# Tuning a nanobody against an Imm8 immunity protein

The target is an Imm8 family immunity protein from Saccharibacillus.

Target sequence: MLKPELQSFTVAQESCGEEADDFLIQIELDIGAESMQGSETFVIDVISPTRLEKTLELNETEFGRGMLITRNYDVSRVRSSIQKRLQTCSGETWAEIASNLSKYFRWEYD

Starting nanobody, numbered sequentially along the chain: EVQLVESGGGVVQPGGSLRLSCVASRILSILDLRAWYRQTPGNQRDWLATIYSGGNTKYADSVKGRFTVSRDNAKNTVYLQMNSLRPEDTALYYCRDESFDYWGQGTLVTVSS

Structure prediction before any mutation:
């Protein structure tokens, strides 16, 4: 089984409100496989409960694929959570790994 | 870096129709809120319509019934269909990403005989 490896982690976009717990950021992840060269880009939105509530005021509901919900703007904790999730996304081929990653992250070419 | 590119502007006679497009250069937030604005010289940008990621829409009273916003998520594109155009619709039309506050460059619509 090949395991995904996080090769880069970038805060690509950021929207912070007046309160510390009001944020939406977008993380770009370059993810490859063990012993392989190269990577593919995935994205995930990291959103606070306060920001999510504000967003839902009009729609009531939203699908959660591609979201990481977290209380505090803590990049180290976000990175650790993502690393832990990657450990559950192994496969025999890159195609299988990418399919498993797509359950949680949005693939740039999806 | 995310860029929004509007297209579809041009010159049209009163009563005519145009469809504007707004293409995003990459994947935007799952909560992709895109809006259309317009601006005439010397005035503030006026909000026209917003479309939410789930397809819900809102319109300014001045364009309700004449303009329709829609989206094609597979193409990262939002459209503005403008019908029954009037000379007062002449303006520079902008697309905006309201989640991260990005603006496009604008596309000019001229309604004249």
């Amino acid at each position: 089984m090949l395991k995904p490896e996080l090769q880069s982690f970038t805060v690509a976009q950021e929207s912070c409100g007046e309160e510390a717990d009001d944020f939406l950021i977008q993380i770009e992840l370059d993810i490859g496989a063990e012993s392989m060269q190269g990577s593919e880009t995935f994205v995930i939105d990291v959103i606070s409960p306060t920001r999510l509530e504000k967003t839902l005021e009009l729609n009531e509901t939203e699908f959660g694929r591609g979201m990481l919900i977290t209380r505090n703007y803590d990049v180290s904790r976000v990175r650790s959570s993502i690393q832990k999730r990657l450990q559950t996304c192994s496969g025999e081929t890159w195609a299988e790994i990418a399919s498993n990653l797509s359950k949680y992250f949005r693939w740039e070419y999806d | 870096e995310v860029q929004l590119v509007e297209s579809g502007g041009g010159v049209v006679q009163p009563g005519g129709s145009l469809r504007l497009s707004c293409v995003a250069s990459r994947i935007l937030s799952i909560l992709d809120l895109r809006a259309w604005y317009r601006q005439t010289p010397g005035n503030q940008r006026d909000w026209l319509a917003t479309i939410y990621s789930g397809g819900n829409t809102k319109y300014a009273d001045s364009v309700k019934g004449r303009f329709t916003v829609s989206r094609d998520n597979a193409k990262n594109t939002v459209y503005l269909q403008m019908n029954s155009l009037r000379p007062e619709d002449t303006a520079l039309y902008y697309c905006r990403d309201e989640s991260f506050d990005y603006w496009g460059q604008g596309t000019l619509v001229t309604v004249s005989s």

All structures and binding outcomes here are computer predictions, not measurements.

## Trial 1: I27L/S53P

The starting nanobody is our baseline. Its Ile27, in CDR1, grazes the target's Gln26 and Arg106, while Ser53, in CDR2, hydrogen-bonds to the target's Glu62. Does I27L/S53P bind better, worse or the same?

Prediction: About the same, so the baseline stays.

Leu27 makes only glancing contacts, and Pro53 gives up the hydrogen bond. A new salt bridge from the binder's Arg26 to the target's Glu108 may help compensate.

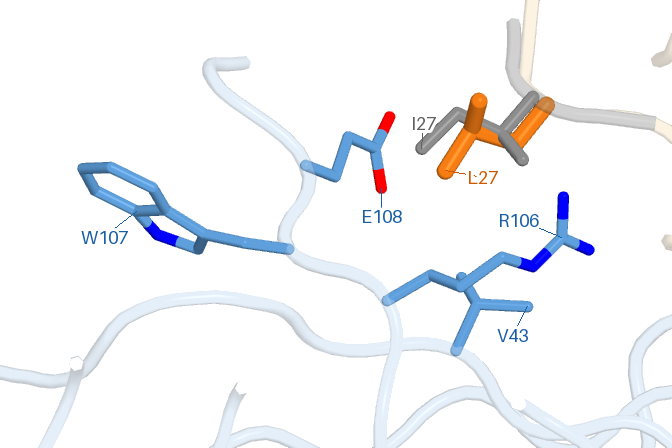
I27L near the target's Val43, Arg106, Trp107 and Glu108, with the old side chain gray, the new one orange and target residues blue. These views use one predicted model apiece and draw its polar contacts as dashes; the text goes by what most predictions agree on, which may be fewer bonds.

## Trial 2: S29T/L31M/Y102P

In CDR1, Ser29 hydrogen-bonds to the target's Asp45, and Leu31 rests against its Thr55, Glu62 and Met67. CDR3's Tyr102 meets the target's Gln13. Would this variant outcompete the baseline?

Prediction: No, it would plausibly lose.

No reliable bound structure emerges, so contacts cannot explain the result. Proline's backbone constraints could be unwelcome in CDR3.

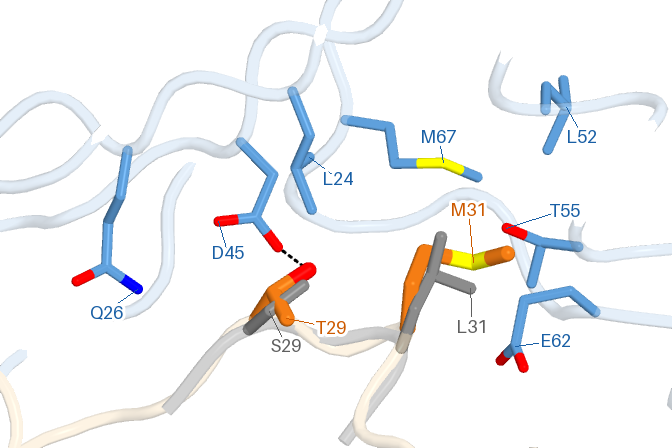
L31M and S29T beside the target's Gln26, Asp45, Glu62 and Met67.

## Trial 3: I30F/G54W/Y102R

Ile30 touches the target's Met67 and bonds through its backbone to the target's Asp45. Gly54 has no lasting contact, and Tyr102 leans on the target's Gln13. Would these mutations make a poorer binder?

Prediction: No, a better one, and all three join the baseline.

Phe30 lies against the target's Arg65, Gly66, Phe105 and Arg106. Trp54 reaches the target's Phe63, and Arg102 hydrogen-bonds to its Gln13. The rings probably bury more surface, and arginine may suit this acidic target, though their contributions cannot be separated.

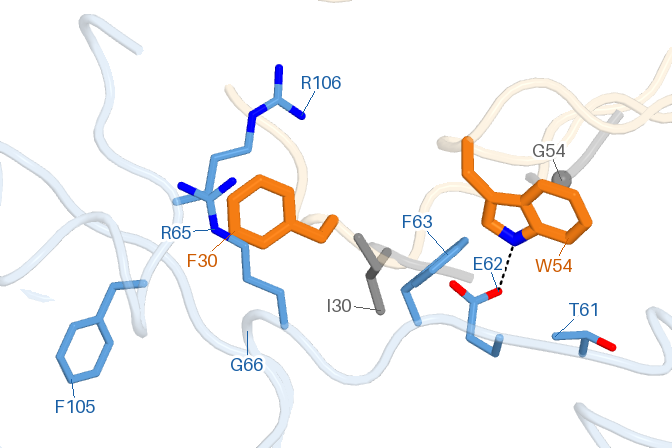
I30F and G54W with the target's Phe63, Arg65, Gly66, Phe105 and Arg106.

## Trial 4: F30Q/S99Q/R102Y

Phe30 covers the target's Arg65, Gly66, Phe105 and Arg106. In CDR3, Ser99 skims the target's Ser15, Leu24 and Arg51, and Arg102 bonds to its Gln13. Which bin fits: stronger, weaker or no change?

Prediction: Much weaker.

Gln30 hydrogen-bonds to the target's Asp45 and Arg106, Gln99 meets its Leu24, and Tyr102 touches its Gln13. But framework residues Asn73 and Asn76 lose their bonds to the target's Arg106. The new polar contacts may be a poor trade for the ring.

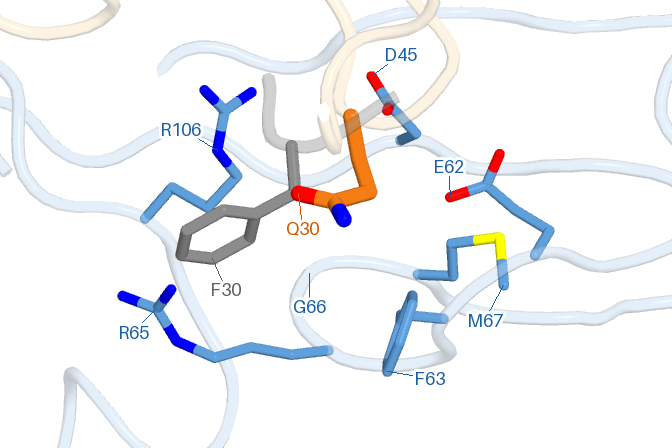
F30Q among the target's Asp45, Arg65, Gly66 and Arg106.

## Trial 5: F100S/R102E

CDR3's Phe100 spreads across the target's Gln13, Glu14, Ser15, Leu24 and Gln26, while Arg102 bonds to that same Gln13. Is this variant better, worse or the same?

Prediction: Far worse.

Its placement on the target is uncertain. Serine removes a broad packing surface and glutamate brings negative charge toward an acidic protein, so either could be responsible.

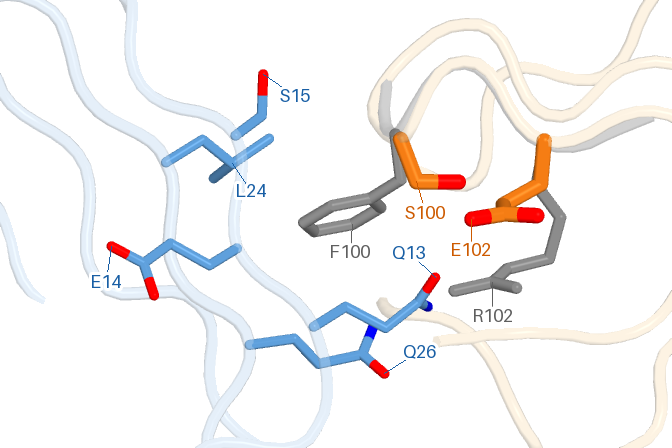
F100S and R102E, overlaid on the baseline's pose, by the target's Gln13, Glu14, Ser15, Leu24 and Gln26.

## Trial 6: S29Q/F30I

Ser29 touches the target's Gln26 and hydrogen-bonds to its Asp45 and Arg106. Phe30 occupies the patch around the target's Arg65 and Phe105. Could this variant beat the baseline?

Prediction: No, it would likely lose badly.

Gln29 only brushes the surface, perhaps too long for serine's bonding geometry. Ile30 gains a backbone bond to the target's Asp45 but misses its Arg65 and Phe105. The framework's bonds to the target's Arg106 also disappear.

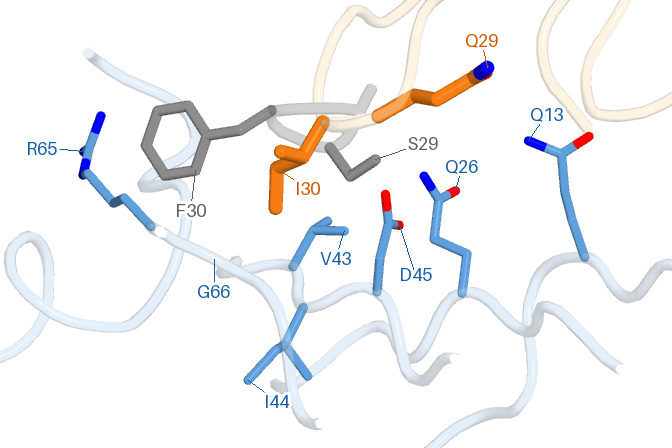
F30I and S29Q near the target's Gln26, Asp45, Arg65 and Gly66.

## Trial 7: S29T/S53G/F100Y

Ser29 bonds to the target's Asp45 and Arg106, Ser53 grazes its Glu62, and Phe100 covers its Gln13 and Leu24. Would this combination weaken binding?

Prediction: Yes, it makes a poorer binder.

Tyr100 adds hydrogen bonds to the target's Asp45 and the backbone of its Ile25 and Gln26. However, Thr29 loses the bond to the target's Arg106, Gly53 makes no stable contact, and Phe30 slips off the target's Phe105. Threonine's extra methyl may nudge CDR1 out of place.

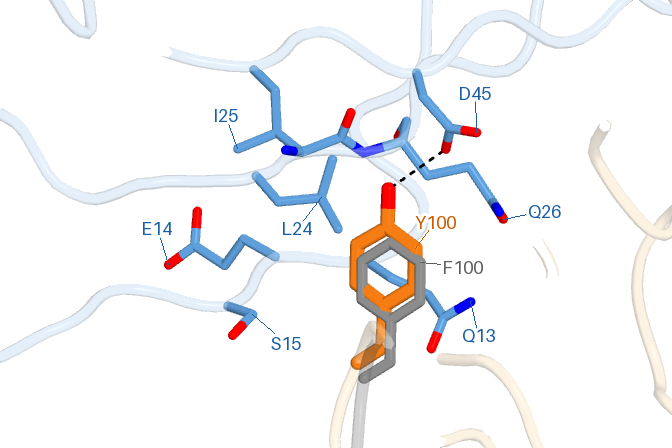
F100Y with the target's Gln13, Leu24, Ile25, Gln26 and Asp45.

## Trial 8: L31E/Y52F

Leu31 nestles against the target's Leu24, Glu62 and Met67. CDR2's Tyr52 touches the target's Asn59 and hydrogen-bonds to the backbone of its Leu58. Stronger, weaker or unchanged?

Prediction: Much weaker.

Glu31 trades leucine's partners for the target's Thr55. A carboxylate probably fits poorly in a partly greasy site flanked by acids. Phe52 still touches the target's Asn59 but has no hydroxyl for the backbone bond.

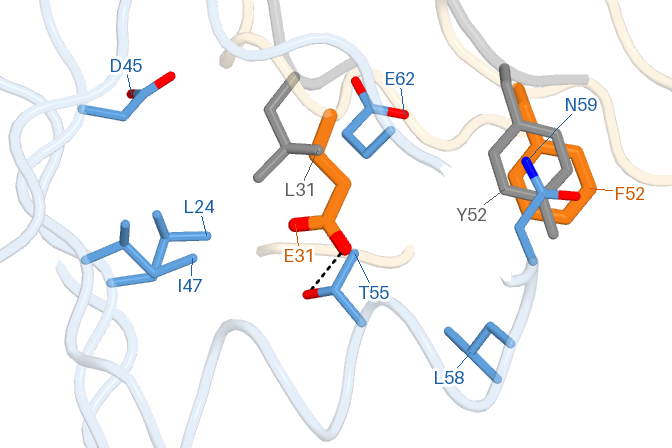
L31E and Y52F by the target's Leu24, Asp45, Thr55, Leu58, Asn59 and Glu62.

## Trial 9: F30I/W54N

Phe30 lies along the target's Arg65, Gly66, Phe105 and Arg106, and Trp54 meets its Phe63. Is the variant better, worse or no different?

Prediction: Worse.

Ile30 moves to the target's Asp45 and Met67, while Asn54 bonds to the backbone of its Asn59. Both aromatic contacts go, along with the framework's bonds to the target's Arg106, which probably outweighs the gains.

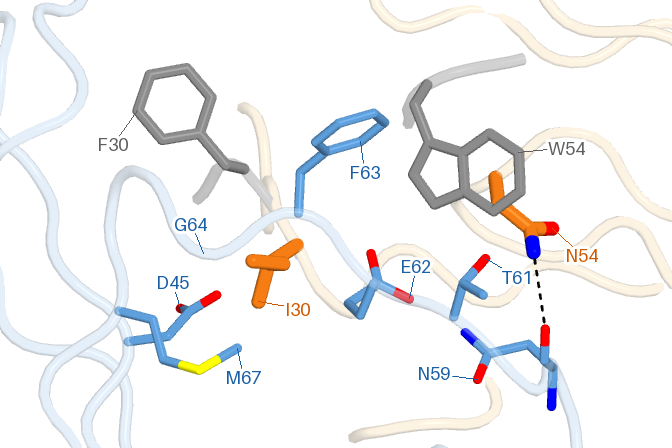
F30I and W54N near the target's Asp45, Asn59, Phe63 and Met67.

## Trial 10: W54F/D97S/S99W

Trp54 rests on the target's Phe63. In CDR3, Asp97 brushes the target's Gln13, and Ser99 skims its Ser15, Leu24 and Arg51. Would this variant outcompete the baseline?

Prediction: No, it would probably fall behind.

Phe54 still meets the target's Phe63, Ser97 loses touch, and Trp99 engages the target's Ser15, Leu24 and Arg51. Meanwhile, Leu31 parts from that Leu24, so tryptophan's bulk may crowd a shared site.

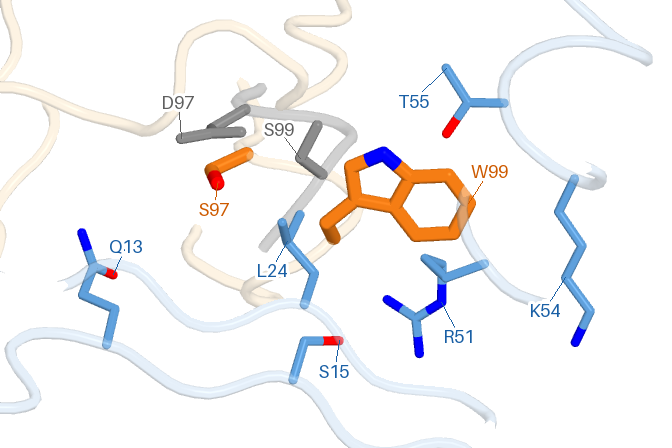
S99W and D97S beside the target's Gln13, Ser15, Leu24 and Arg51.

## Trial 11: Y52L/W54G/R102Y

Tyr52 bonds to the backbone of the target's Leu58, Trp54 touches its Phe63, and Arg102 bonds to its Gln13. Suppose all three change: does binding suffer?

Prediction: Yes, it weakens.

Tyr102 preserves a bond to the target's Gln13, but Leu52 loses the backbone bond and Gly54 leaves the target's Phe63 uncovered. A looser CDR2 grip is the likeliest explanation.

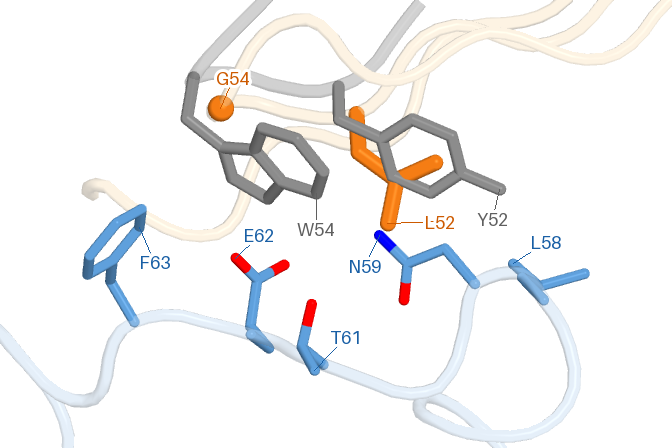
Y52L and W54G with the target's Leu58, Asn59 and Phe63.

## Trial 12: S29L/L31F/D97N

Ser29 bonds to the target's Asp45 and Arg106, Leu31 meets its Leu24, Glu62 and Met67, and Asp97 grazes its Gln13. Does this belong under stronger, weaker or no change?

Prediction: Much weaker.

No dependable binding arrangement appears. Leu29 lacks serine's hydroxyl, and a rigid ring at 31 may be hard to accommodate, but neither explanation can be checked against contacts.

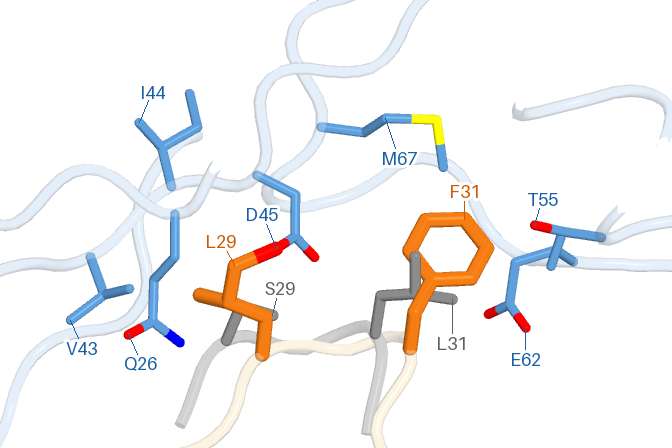
L31F and S29L near the target's Gln26, Asp45, Glu62 and Met67.

## Trial 13: S29P/F30M

Ser29 hydrogen-bonds to the target's Asp45 and Arg106, while Phe30 spans its Arg65, Gly66, Phe105 and Arg106. Better, worse or the same?

Prediction: Worse.

Pro29 sits against the target's Gln26, Val43 and Asp45 but cannot donate a hydrogen bond. Met30 retains only the target's Arg65, suggesting that a flexible hydrophobic chain cannot stand in for a flat ring here.

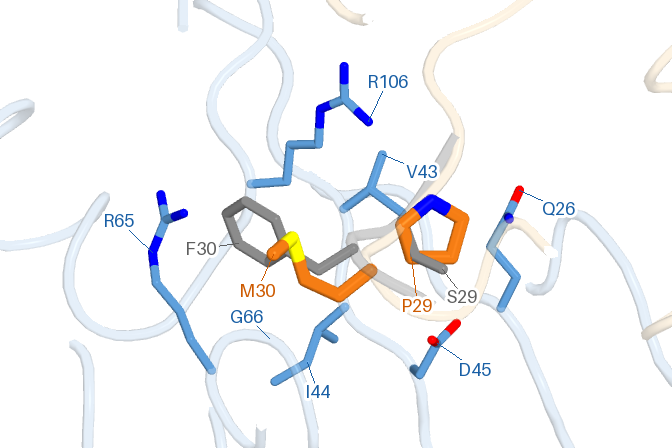
F30M and S29P among the target's Gln26, Val43, Asp45 and Arg65.

## Trial 14: F30H/L31V/Y52M

Phe30's partners include the target's Phe105, Leu31's include its Leu24 and Met67, and Tyr52 bonds to the backbone of its Leu58. Would this variant win against the baseline?

Prediction: No, it would plausibly lose.

His30 keeps much of the patch but misses the target's Phe105. Val31 touches only the target's Thr55, perhaps too short to reach further, and Met52 drops the backbone bond. These losses may add up.

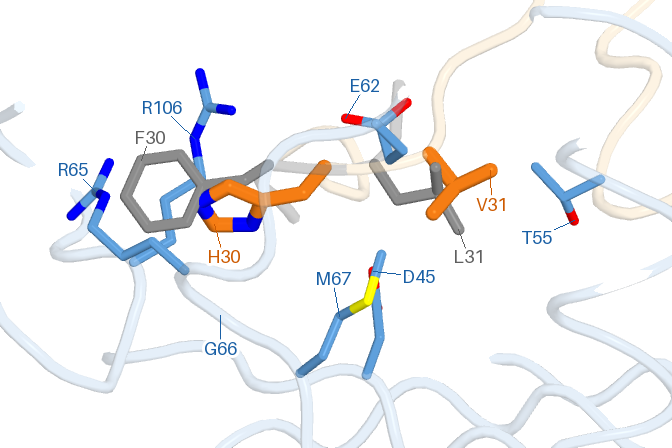
F30H and L31V by the target's Thr55, Arg65, Gly66, Met67 and Arg106.

## Trial 15: I27T/L28G/F100Y

Ile27 contacts the target's Val43, Arg106 and Glu108, and Leu28 bonds through its backbone to that arginine. Phe100 covers the target's Gln13 and Leu24. Would these mutations make a poorer binder?

Prediction: No, about as good as before, so the baseline stays.

Thr27 keeps most of isoleucine's contacts, and Gly28 preserves the backbone bond, which needs no side chain. Tyr100 forms the same extra bonds as in trial 7. They may offset small losses or merely replace bonds to water.

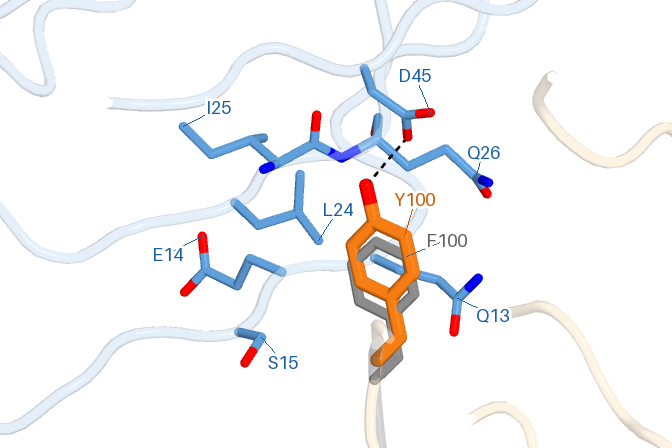
F100Y against the target's Gln13, Leu24, Ile25, Gln26 and Asp45.

## Trial 16: R26E/I27E

CDR1's Arg26 forms a salt bridge with the target's Glu28, and Ile27 touches the target's Val43, Arg106 and Glu108. Is the result stronger, weaker or unchanged?

Prediction: Much weaker.

The variant finds no convincing position on the target. Repulsion is a natural suspect, since the new glutamates would face the target's Glu28 and Glu108.

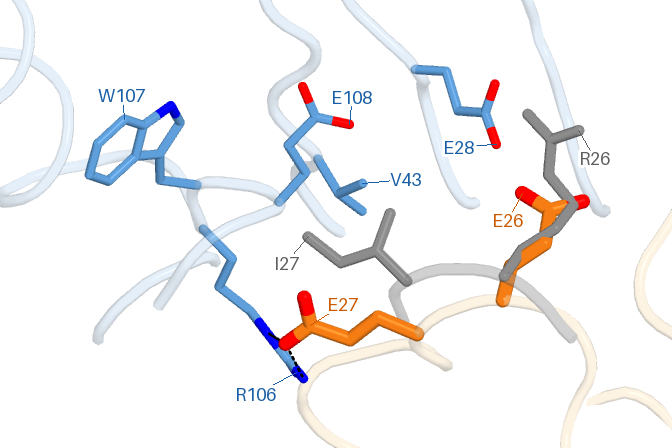
I27E and R26E near the target's Glu28, Val43, Arg106 and Glu108.

## Trial 17: L31I/Y52L/R102Y

Leu31 touches the target's Leu24, Glu62 and Met67. Tyr52 bonds to the backbone of the target's Leu58, and Arg102 to its Gln13. Does this variant bind better, worse or the same?

Prediction: Worse.

Ile31 holds only the target's Met67, and Leu52 again lacks the backbone bond, though Tyr102 still bonds to the target's Gln13. Ile27 and Leu28 also lose contacts, hinting that branching close to the backbone at 31 disturbs CDR1.

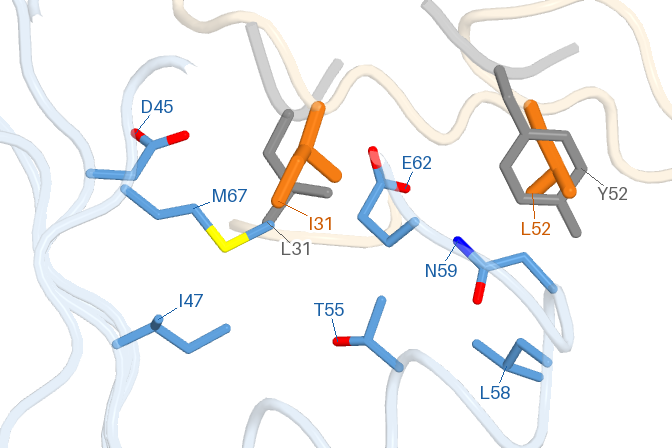
L31I and Y52L with the target's Leu58, Asn59, Glu62 and Met67.

## Trial 18: L31M/F100G

Leu31 meets the target's Leu24, Glu62 and Met67, while Phe100 spans its Gln13, Glu14, Ser15, Leu24 and Gln26. Could this variant outcompete the baseline?

Prediction: No, it would likely lose by a wide margin.

No trustworthy complex emerges. The echo of trial 5 points toward the missing ring at 100, although methionine's effect is not isolated.

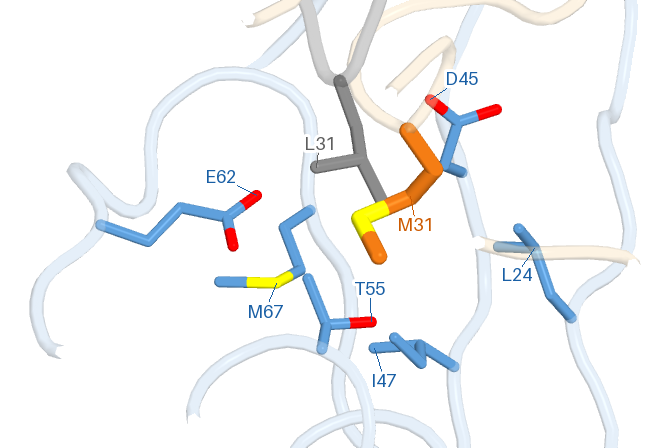
L31M among the target's Leu24, Asp45, Glu62 and Met67.

## Trial 19: L31M/S99L

Leu31 rests against the target's Leu24, Glu62 and Met67, and Ser99 skims its Ser15, Leu24 and Arg51. Would this pair weaken binding?

Prediction: No, it makes a better binder, and both mutations join the baseline.

Met31 keeps leucine's partners and adds the target's Asp45, while Leu99 settles against the target's Leu24. Together they probably bury that hydrophobic spot more fully. Neither earns sole credit, but the earlier Met31 losses may well reflect the accompanying mutations.

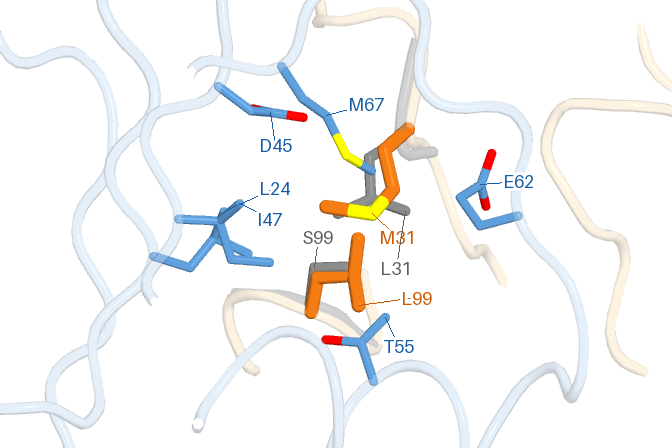
L31M, from the L31M/S99L variant, beside the target's Leu24, Asp45, Glu62 and Met67.

## The resulting design

The best design carries I30F/L31M/G54W/S99L/Y102R. It is predicted to bind far better than the starting nanobody, with moderate confidence in the modelled interface.

Final sequence: EVQLVESGGGVVQPGGSLRLSCVASRILSFMDLRAWYRQTPGNQRDWLATIYSWGNTKYADSVKGRFTVSRDNAKNTVYLQMNSLRPEDTALYYCRDELFDRWGQGTLVTVSS

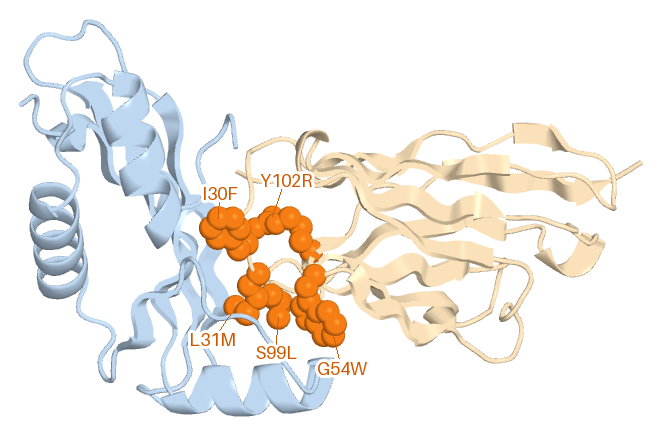
The final complex, with the target pale blue, the binder pale orange and the side chains changed from the start as orange spheres.

## What this target wants

Every trial combines mutations, so these preferences are inferences. The predictions favor aromatic side chains at binder positions 30, 54 and 100: Phe30 against the target's Arg65, Phe105 and Arg106, Trp54 on its Phe63, and Phe100 across its Gln13 and Leu24. Tyrosine also looks tolerable at 100. Around the target's Leu24, they favor medium-sized hydrophobic residues, with Met31 and Leu99 the best pairing tried.

The favored polar contacts run from the binder's Arg26 to the target's Glu28, Ser29 to its Asp45, Tyr52 to its Leu58 backbone, and Arg102 to its Gln13. The target's Arg106 is held by the binder's Leu28 backbone and framework Asn73 and Asn76. Binder positions 27, 28 and 53 seem more forgiving.

The predictions argue against adding acids at binder positions 26, 27, 31 or 102, shrinking the rings at 30, 54 or 100, replacing Ser29 or Tyr52, and putting valine, isoleucine or phenylalanine at 31.